Interviewer: The target is a YCII-related domain-containing protein from Actinomycetes.

Its sequence: MFAVELAFAPAPERLAARPAHRETLARLHADGHLAAAGPWADDTGALLLFTVDRARLDEILHEDPYYYRTPGVAVRSVREWTPVVGPAPISPAPPPGAGVPSPPTPR

The starting minibinder: NKKEKKISEEILEEIFDMYYKLAKKEAKKKGLSFKKAEKAKEKIRKRLLKLRKKLDNRKVAEALFDASKKIFSLAGLKFPRSKSEFVEIVLKAN

Structure prediction before any mutation:
């Protein structure tokens, strides 16, 4: 796993870029490439926990403009770590029909 | 094709607070008093929240510009952005 730490400085461009960045994070999380991400309580930075290898991590960090091309965002560190214990994995919902009735046709 | 959502109080306050902090930092760097801006902050913030309820998003973004510029002016500072640039940033942050 890789831990990416961000530092924030006051720049409104970060807030303008944040909605698209969060959509990207939600997709990466749903795909199993990001275990968790969020700002510090004081909003001075963020921590992101990636489950990809370094080559794929480097692609993600460069493809999203938030990390290197957005004023007010700096990548403070990129560190590999091995959790002894971890957060519970976020599992997709069980397939429909795995011991439960299928819901009616979507409205 | 998306319907325009109303600018949230959270976004409005985050942008205002960000420019407040920028003005405070710049005033400290230049040895300027920030007391007038500190005293005015809450009145300006409350007025912004009232205007948010009454105005469309573009007018709210313009009011946020005026409020942020007022904080800088009270500290003797020039505002670092044009009105049009500022409004675009606010609308994108929404």
């Amino acid at each position: 796993m890789f831990a990416v730490e961000l530092a924030f400085a006051p720049a409104p461009e970060r807030l303008a870029a944040r909605p698209a960045h969060r959509e990207t994070l939600a997709r990466l999380h749903a795909d199993g490439h990001l275990a968790a991400a969020g700002p510090w309580a004081d909003d001075t930075g963020a921590l992101l926990l990636f489950t990809v290898d370094r080559a794929r991590l480097d692609e993600i960090l460069h493809e999203d403009p938030y990390y290197y091309r957005t004023p007010g965002v700096a990548v403070r560190s990129v560190r590999e770590w091995t959790p002894v214990v971890g957060p519970a994995p976020i599992s997709p919902a069980p397939p429909p029909g795995a011991g439960v009735p299928s819901p009616p046709t979507p409205r | 094709n998306k319907k325009e959502k109303k600018i949230s109080e959270e976004i409005l306050e985050e942008i205002f607070d960000m420019y407040y902090k920028l003005a405070k930092k710049e005033a400290k760097k230049k040895g300027l008093s920030f007391k007038k801006a500190e005293k005015a902050k809450e009145k300006i913030r409350k007025r912004l929240l009232k205007l948010r309820k009454k105005l469309d998003n573009r007018k709210v973004a313009e009011a946020l510009f005026d409020a942020s510029k007022k904080i800088f002016s009270l500290a003797g500072l020039k505002f670092p952005r044009s009105k049009s640039e500022f409004v675009e940033i606010v609308l994108k942050a929404n």

Designer: Every structure and effect described here is a computed prediction, with no lab measurement behind it.

Interviewer: What does E26I, in the binder's first helix, do?

Designer: It reduces predicted binding. E26 has no stable contact with the target, yet with isoleucine there the binder cannot be placed with confidence. The contacts don't explain this, and the starting sequence remains the working design.

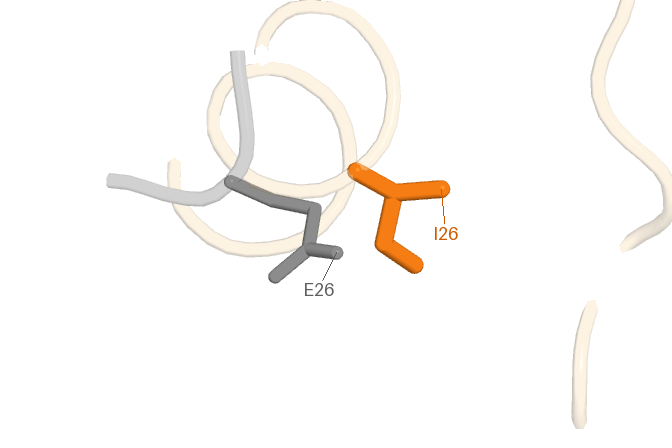
The binder's E26I, with no target residue near enough to draw; close-ups show old side chains in gray, new ones in orange and target residues in blue. The close-ups each come from a single predicted structure, whose polar contacts are dashed; the text counts only contacts that most of the models share.

Interviewer: And R81Y, in a binder loop?

Designer: That is predicted to impair binding. The arginine forms a salt bridge with the target's E13, and with tyrosine the binding pose becomes uncertain. Tyrosine has no positive charge to offer the glutamate, so the lost pairing is a likely cause.

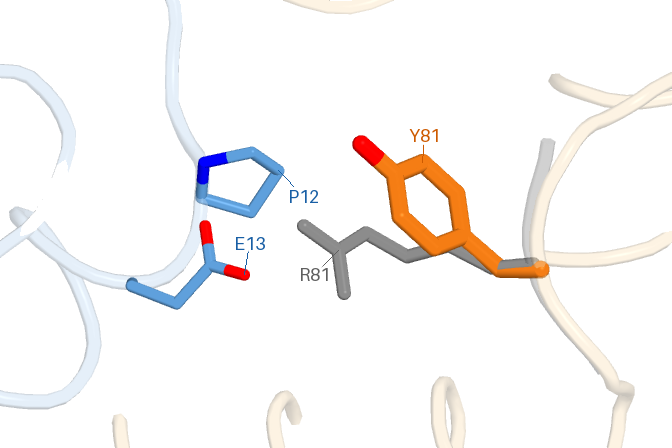
R81Y overlaid on the earlier pose, with target P12 and E13.

Interviewer: How does D56G, also in a binder loop, fare?

Designer: Predicted binding is reduced. D56 makes no lasting contact with the target, but the glycine design has no reliable pose. Glycine may loosen the loop, though the contacts offer no evidence for that.

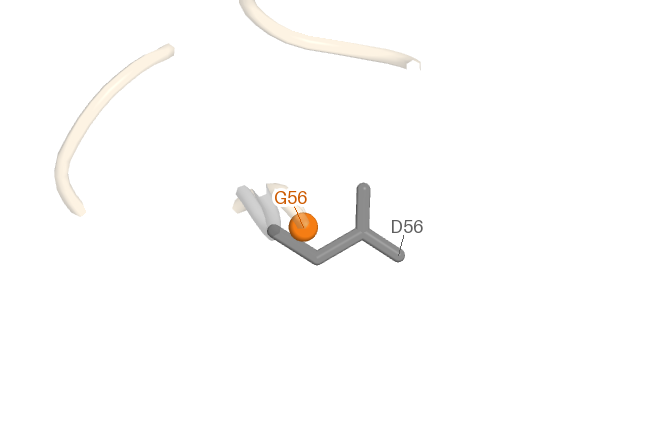
D56G, with no target residue close enough to show.

Interviewer: What about I11L in the binder's first helix together with K70E in its third?

Designer: The pair improves predicted binding and becomes the working design. Binder residue 11 only grazes the target's R18, as either isoleucine or leucine, and residue 70 has no steady contact with either charge. Leucine generally suits a helix better than isoleucine, but the contacts don't account for the gain, and neither substitution can be credited separately.

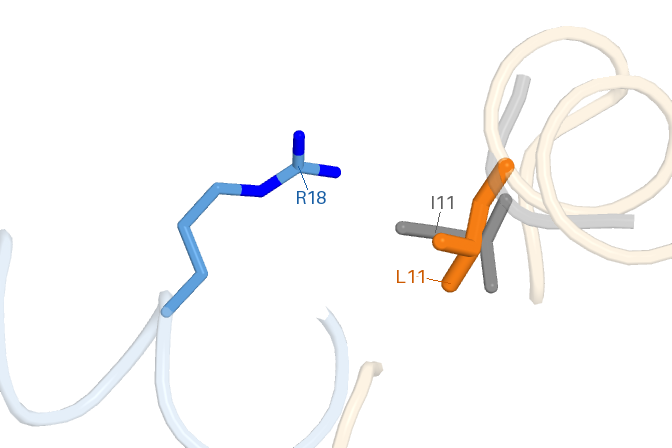
I11L beside target R18.

Interviewer: Suppose that new leucine is changed again, with L11Y.

Designer: Predicted binding falls sharply. Where leucine brushes the target's R18, tyrosine leaves the complex without a dependable arrangement. Both isoleucine and leucine are accommodated here, so the larger aromatic ring may be too much for this spot.

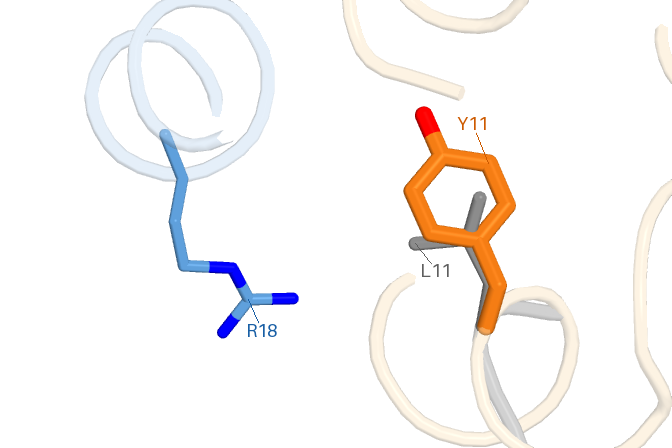
L11Y overlaid on the earlier pose, near target R18.

Interviewer: What happens with L22Q, further along the same helix?

Designer: It is predicted to impair binding. The binder's L22 rests against the target's P10 and P12, whereas glutamine keeps no consistent contact. Proline rings present a nonpolar surface, which a leucine probably covers better than a polar amide can.

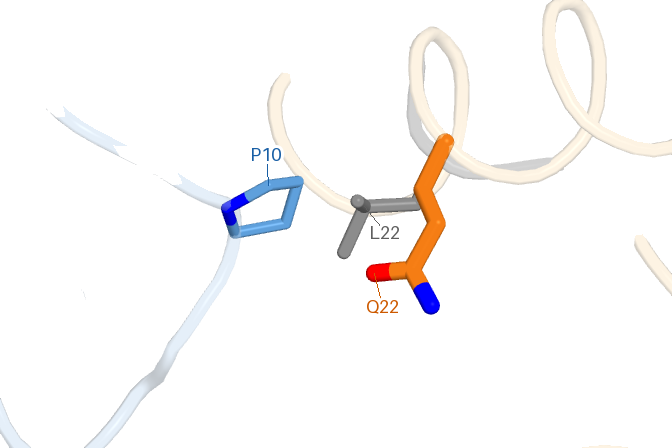
L22Q with target P10, the old binder overlaid on the new pose.

Interviewer: And S84K, in the binder's fourth helix?

Designer: Predicted binding is essentially unchanged. Neither serine nor lysine engages the target steadily, which fits the lack of an effect. The working design keeps its serine.

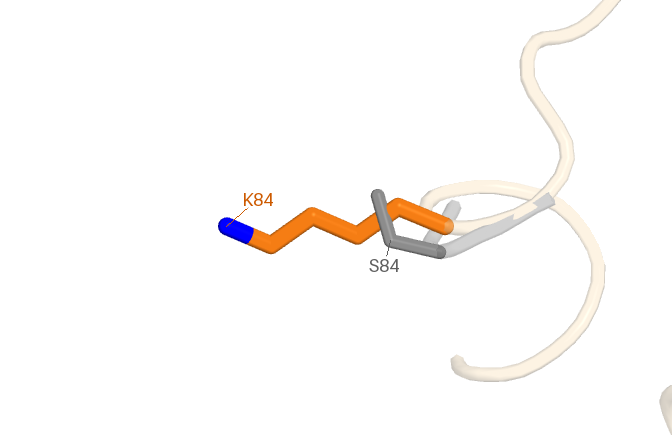
S84K, with no target residue within drawing range.

Interviewer: How about combining L11Y, E14L, Y19M and K92V?

Designer: Predicted binding is greatly reduced, and no trustworthy pose emerges. In the working design, the binder's E14 lies against target L15 and forms a salt bridge with target R18, which leucine cannot do. The binder's Y19 and K92 contact target P12 and A16, respectively. Any of these could matter, but L11Y causes a large drop by itself, so this says little about the other substitutions.

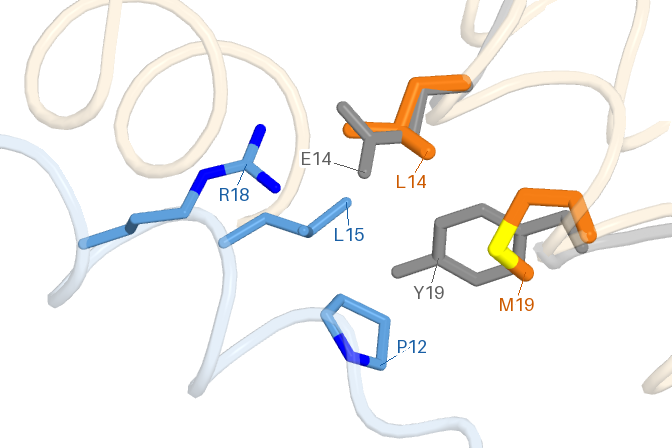
E14L and Y19M overlaid on the earlier pose, with target P12, L15 and R18.

Interviewer: What comes of E9K, E14D, K53E and V90I together?

Designer: They are predicted to improve binding, and all are carried into the working design. The binder's shorter D14 keeps the salt bridge with target R18, but no longer leans on target L15 or sits close to the like-charged target D43. The new I90 just reaches target P12, where valine had no steady contact. Binder positions 9 and 53 have no stable contact before or after.

Interviewer: Does the rest of the interface move?

Designer: Yes, the pose shifts. The binder's L11 now nestles against target L15 and A16, and its I15 meets target P12. Meanwhile, binder K92 leaves target A16, and binder A93 leaves target L15. Less charge repulsion and new nonpolar packing could both help, but no single substitution is isolated as the cause.

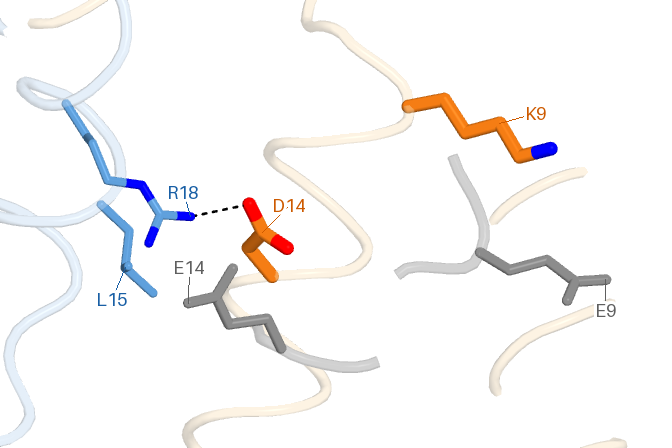
E14D and E9K, with target L15 and R18.

Interviewer: What does M18Y do in the binder's first helix?

Designer: It strongly impairs predicted binding. The methionine spans the target's P10, A11, P12 and L15, where a loop runs into a helix. With tyrosine, the binder's position is no longer well defined. A flexible, nonpolar chain can presumably follow that contour in a way a rigid ring cannot.

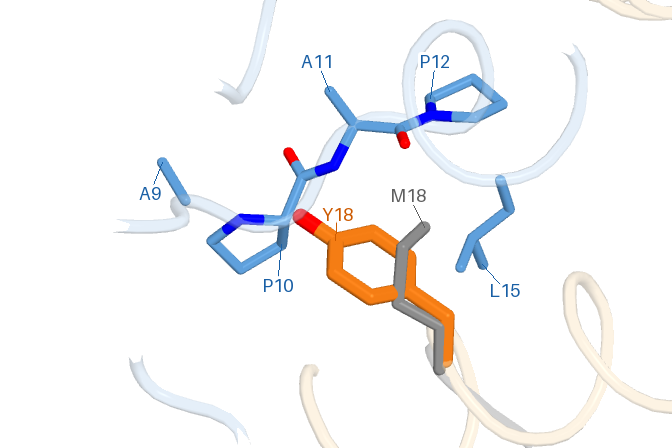
M18Y overlaid on the earlier pose, with target A9, P10, A11, P12 and L15.

Interviewer: And M18Q at the same position?

Designer: Predicted binding is again greatly reduced, with no convincing pose. Glutamine is flexible and close to methionine in size, but it brings a polar amide to a patch of proline, alanine and leucine. Taken with the tyrosine result, this suggests that both shape and nonpolar character matter here.

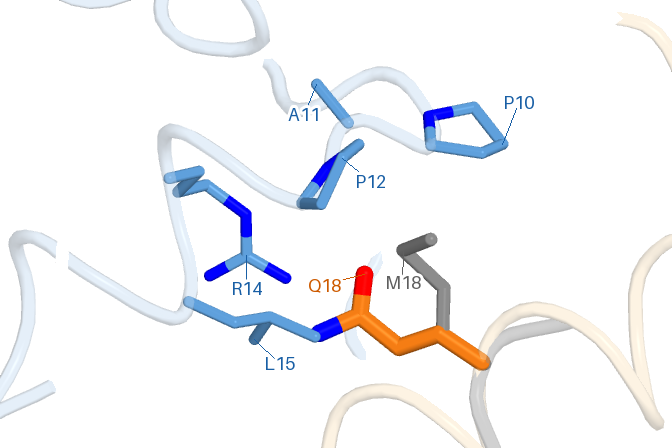
M18Q overlaid on the earlier pose, with target P10, A11, P12, R14 and L15.

Interviewer: How does the binder respond to Y19T, I89V, I90A and A93I?

Designer: Predicted binding drops steeply, and the pose becomes uncertain. The binder's Y19 and I89 both press on target P12, with I89 also reaching target E13 and I90 at the fringe. All of them shrink, which may leave the proline poorly covered. A93, which sits against target A16, grows and could crowd it. This design can't separate those possibilities.

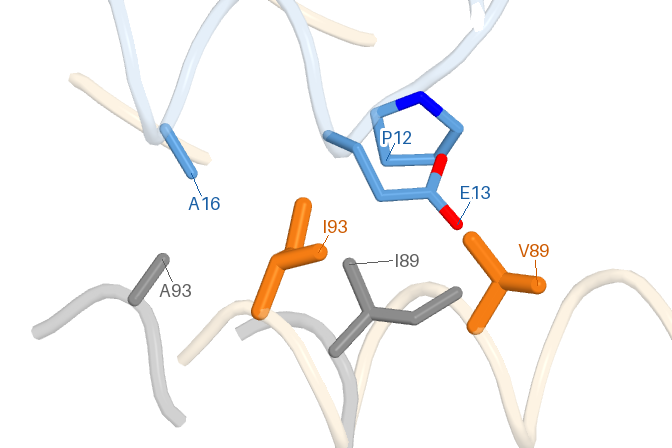
A93I and I89V, with target P12, E13 and A16.

Interviewer: What about I15Y, M18L, L22F and I89V?

Designer: That set is predicted to impair binding severely, leaving no credible pose. Each original side chain helps cover the target's proline stretch: binder L22 meets P10, binder I15 and I89 meet P12, and binder M18 meets both. The replacements are largely hydrophobic too, so hydrophobicity alone seems insufficient, although no individual substitution can be blamed.

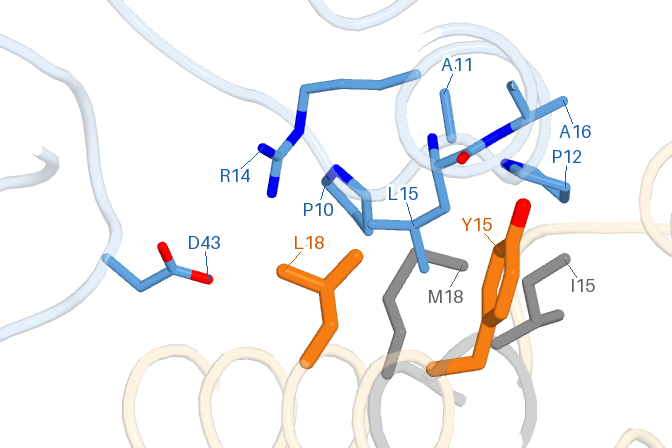
M18L and I15Y, with nearby target residues including P10, A11, P12 and L15.

Interviewer: And Y19L paired with F86Y?

Designer: Predicted binding is much reduced, and the binder has no reliable placement. Its Y19, in the first helix, and F86, in the fourth, both lie against target P12. Aromatic rings often pair well with proline, so losing one at 19 might hurt, as might adding a polar hydroxyl at 86. Either or both could be responsible.

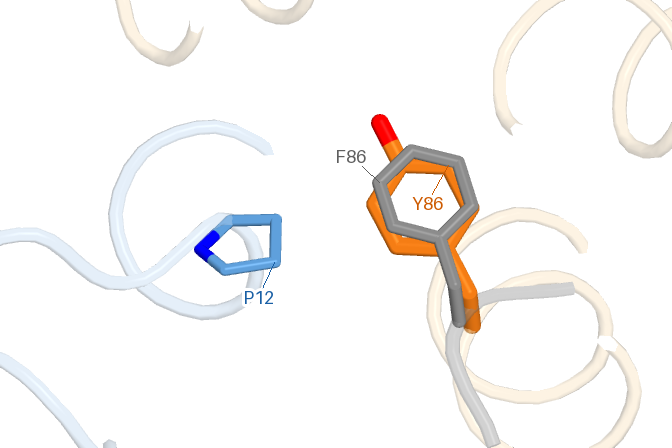
F86Y beside target P12.

Interviewer: What is the effect of M18L with I89H?

Designer: A large reduction in predicted binding, again without a secure pose. Branched leucine may not follow target P10, A11, P12 and L15 as methionine does, and histidine puts a polar ring where isoleucine contacted target P12 and E13. M18L has appeared only alongside other substitutions, so its own cost is unknown.

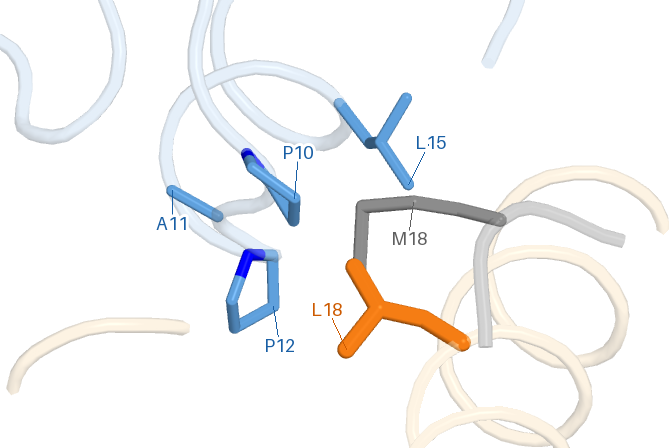
M18L with target P10, A11, P12 and L15.

Interviewer: How does Y19K do alone?

Designer: It impairs predicted binding heavily. The binder's tyrosine lies against target P12, and the lysine design cannot be positioned with any certainty. This isolates position 19 and suggests that the proline is better served by a broad ring than by a flexible, charged chain. The earlier designs with methionine, threonine or leucine here fit that reading, though each had other changes.

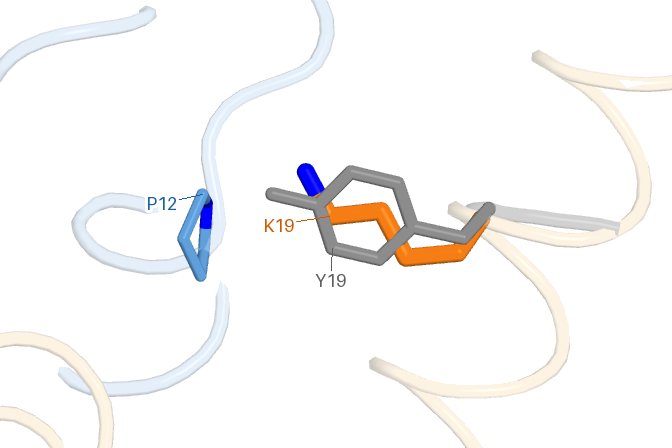
Y19K overlaid on the earlier pose, with target P12.

Interviewer: What about L11I, D14S, L22F and I90Y?

Designer: Predicted binding is far weaker, and no clear pose is found. Serine cannot keep the salt bridge that binder D14 makes with target R18. Isoleucine reshapes the side chain that meets target L15 and A16, while bulky rings replace binder L22, at target P10, and binder I90, at the edge of target P12. Lost charge pairing and crowding are both plausible, but can't be told apart.

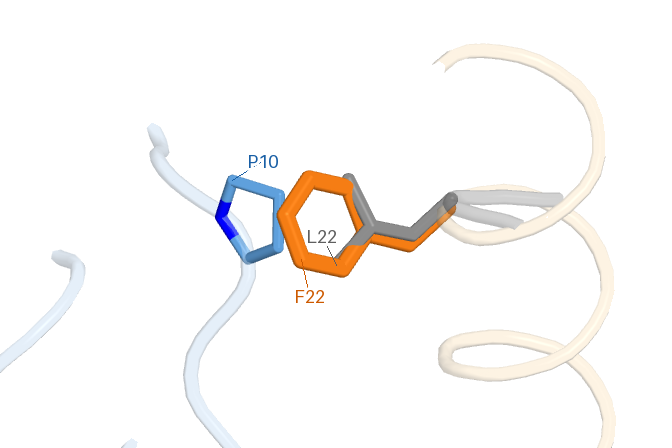
L22F overlaid on the earlier pose, with target P10.

Interviewer: And M18Q combined with F86L?

Designer: Predicted binding is greatly reduced, though this time a pose holds. The binder's Q18 contacts target P10, A11 and L15 and forms a hydrogen bond with the A11 backbone, but it lacks methionine's contact with target P12. Binder L86 touches that proline, as phenylalanine did. Given the drop with M18Q alone, the hydrogen bond seems a poor trade for methionine's nonpolar packing.

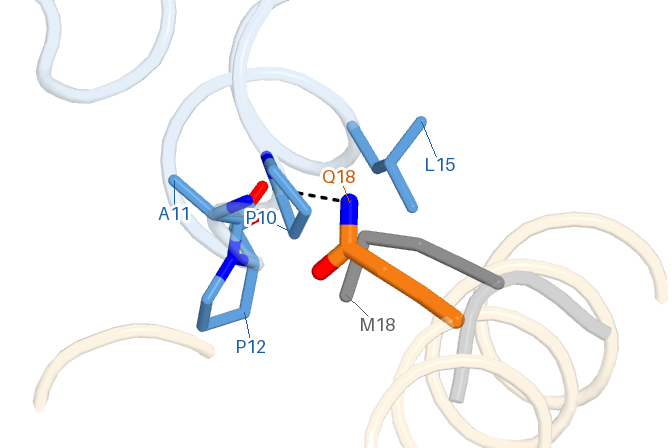
M18Q with target P10, A11, P12 and L15.

Interviewer: What does F86L do by itself?

Designer: It greatly improves predicted binding and joins the working design. Leucine keeps the contact with target P12, and the binder's R81 now settles against that proline too, while retaining its salt bridge with target E13. The smaller side chain may let its neighbors fit more closely around the ring. This also points to M18Q as the liability in the preceding pair.

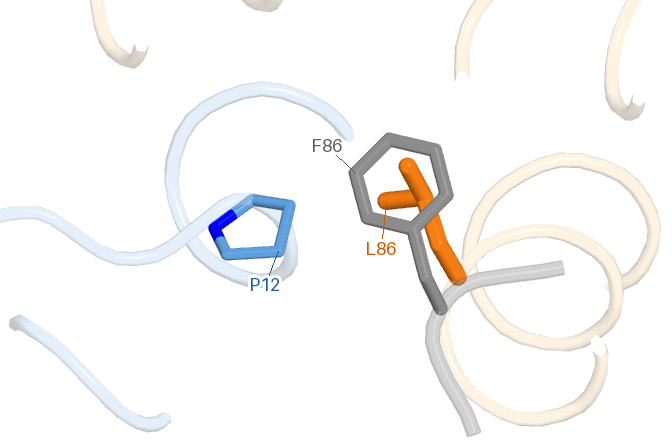
F86L beside target P12.

Interviewer: Which design is best overall?

Designer: That one, which carries E9K, I11L, E14D, K53E, K70E, F86L and V90I relative to the start. Its predicted binding is greatly improved over the starting design, and its interface is modelled with confidence.

Its sequence: NKKEKKISKELLEDIFDMYYKLAKKEAKKKGLSFKKAEKAKEKIRKRLLKLREKLDNRKVAEALFDASKEIFSLAGLKFPRSKSELVEIILKAN

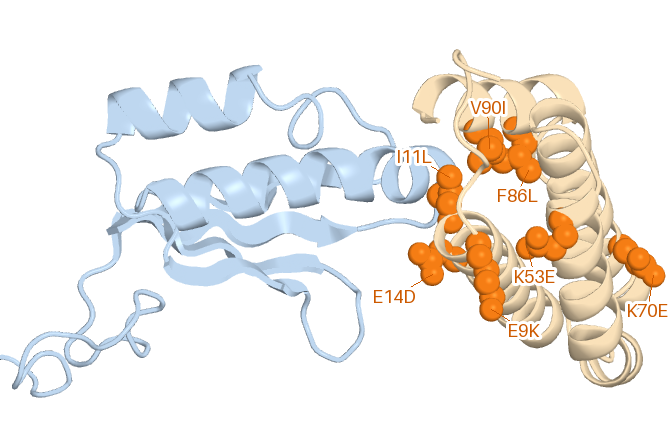
The final complex, with the target in pale blue, the binder in pale orange and side chains that differ from the start as orange spheres.

Interviewer: So what does this target want from a binder?

Designer: The predictions favor a close, mostly nonpolar fit around the target's P12 and its neighbors. On the binder, that means flexible methionine at 18, tyrosine at 19 against P12, and leucine at 22 against P10. Leucine is favored over phenylalanine at 86, alongside I15, R81 and I89 around P12. Binder L11 and A93 extend the contact along the target helix, with L11 meeting L15 and both meeting A16. Those roles for I15, I89 and A93 rest on contacts and combined substitutions, so they are less certain.

The favored design also pairs charges, with an acidic side chain at binder position 14 for target R18 and arginine at 81 for target E13. The predictions argue against tyrosine at binder positions 11, 18 or 81, glutamine at 18 or 22, and lysine at 19, and against giving up nonpolar packing at 18 for a hydrogen bond. Even positions without steady target contact deserve care, since E26I and D56G each reduce predicted binding.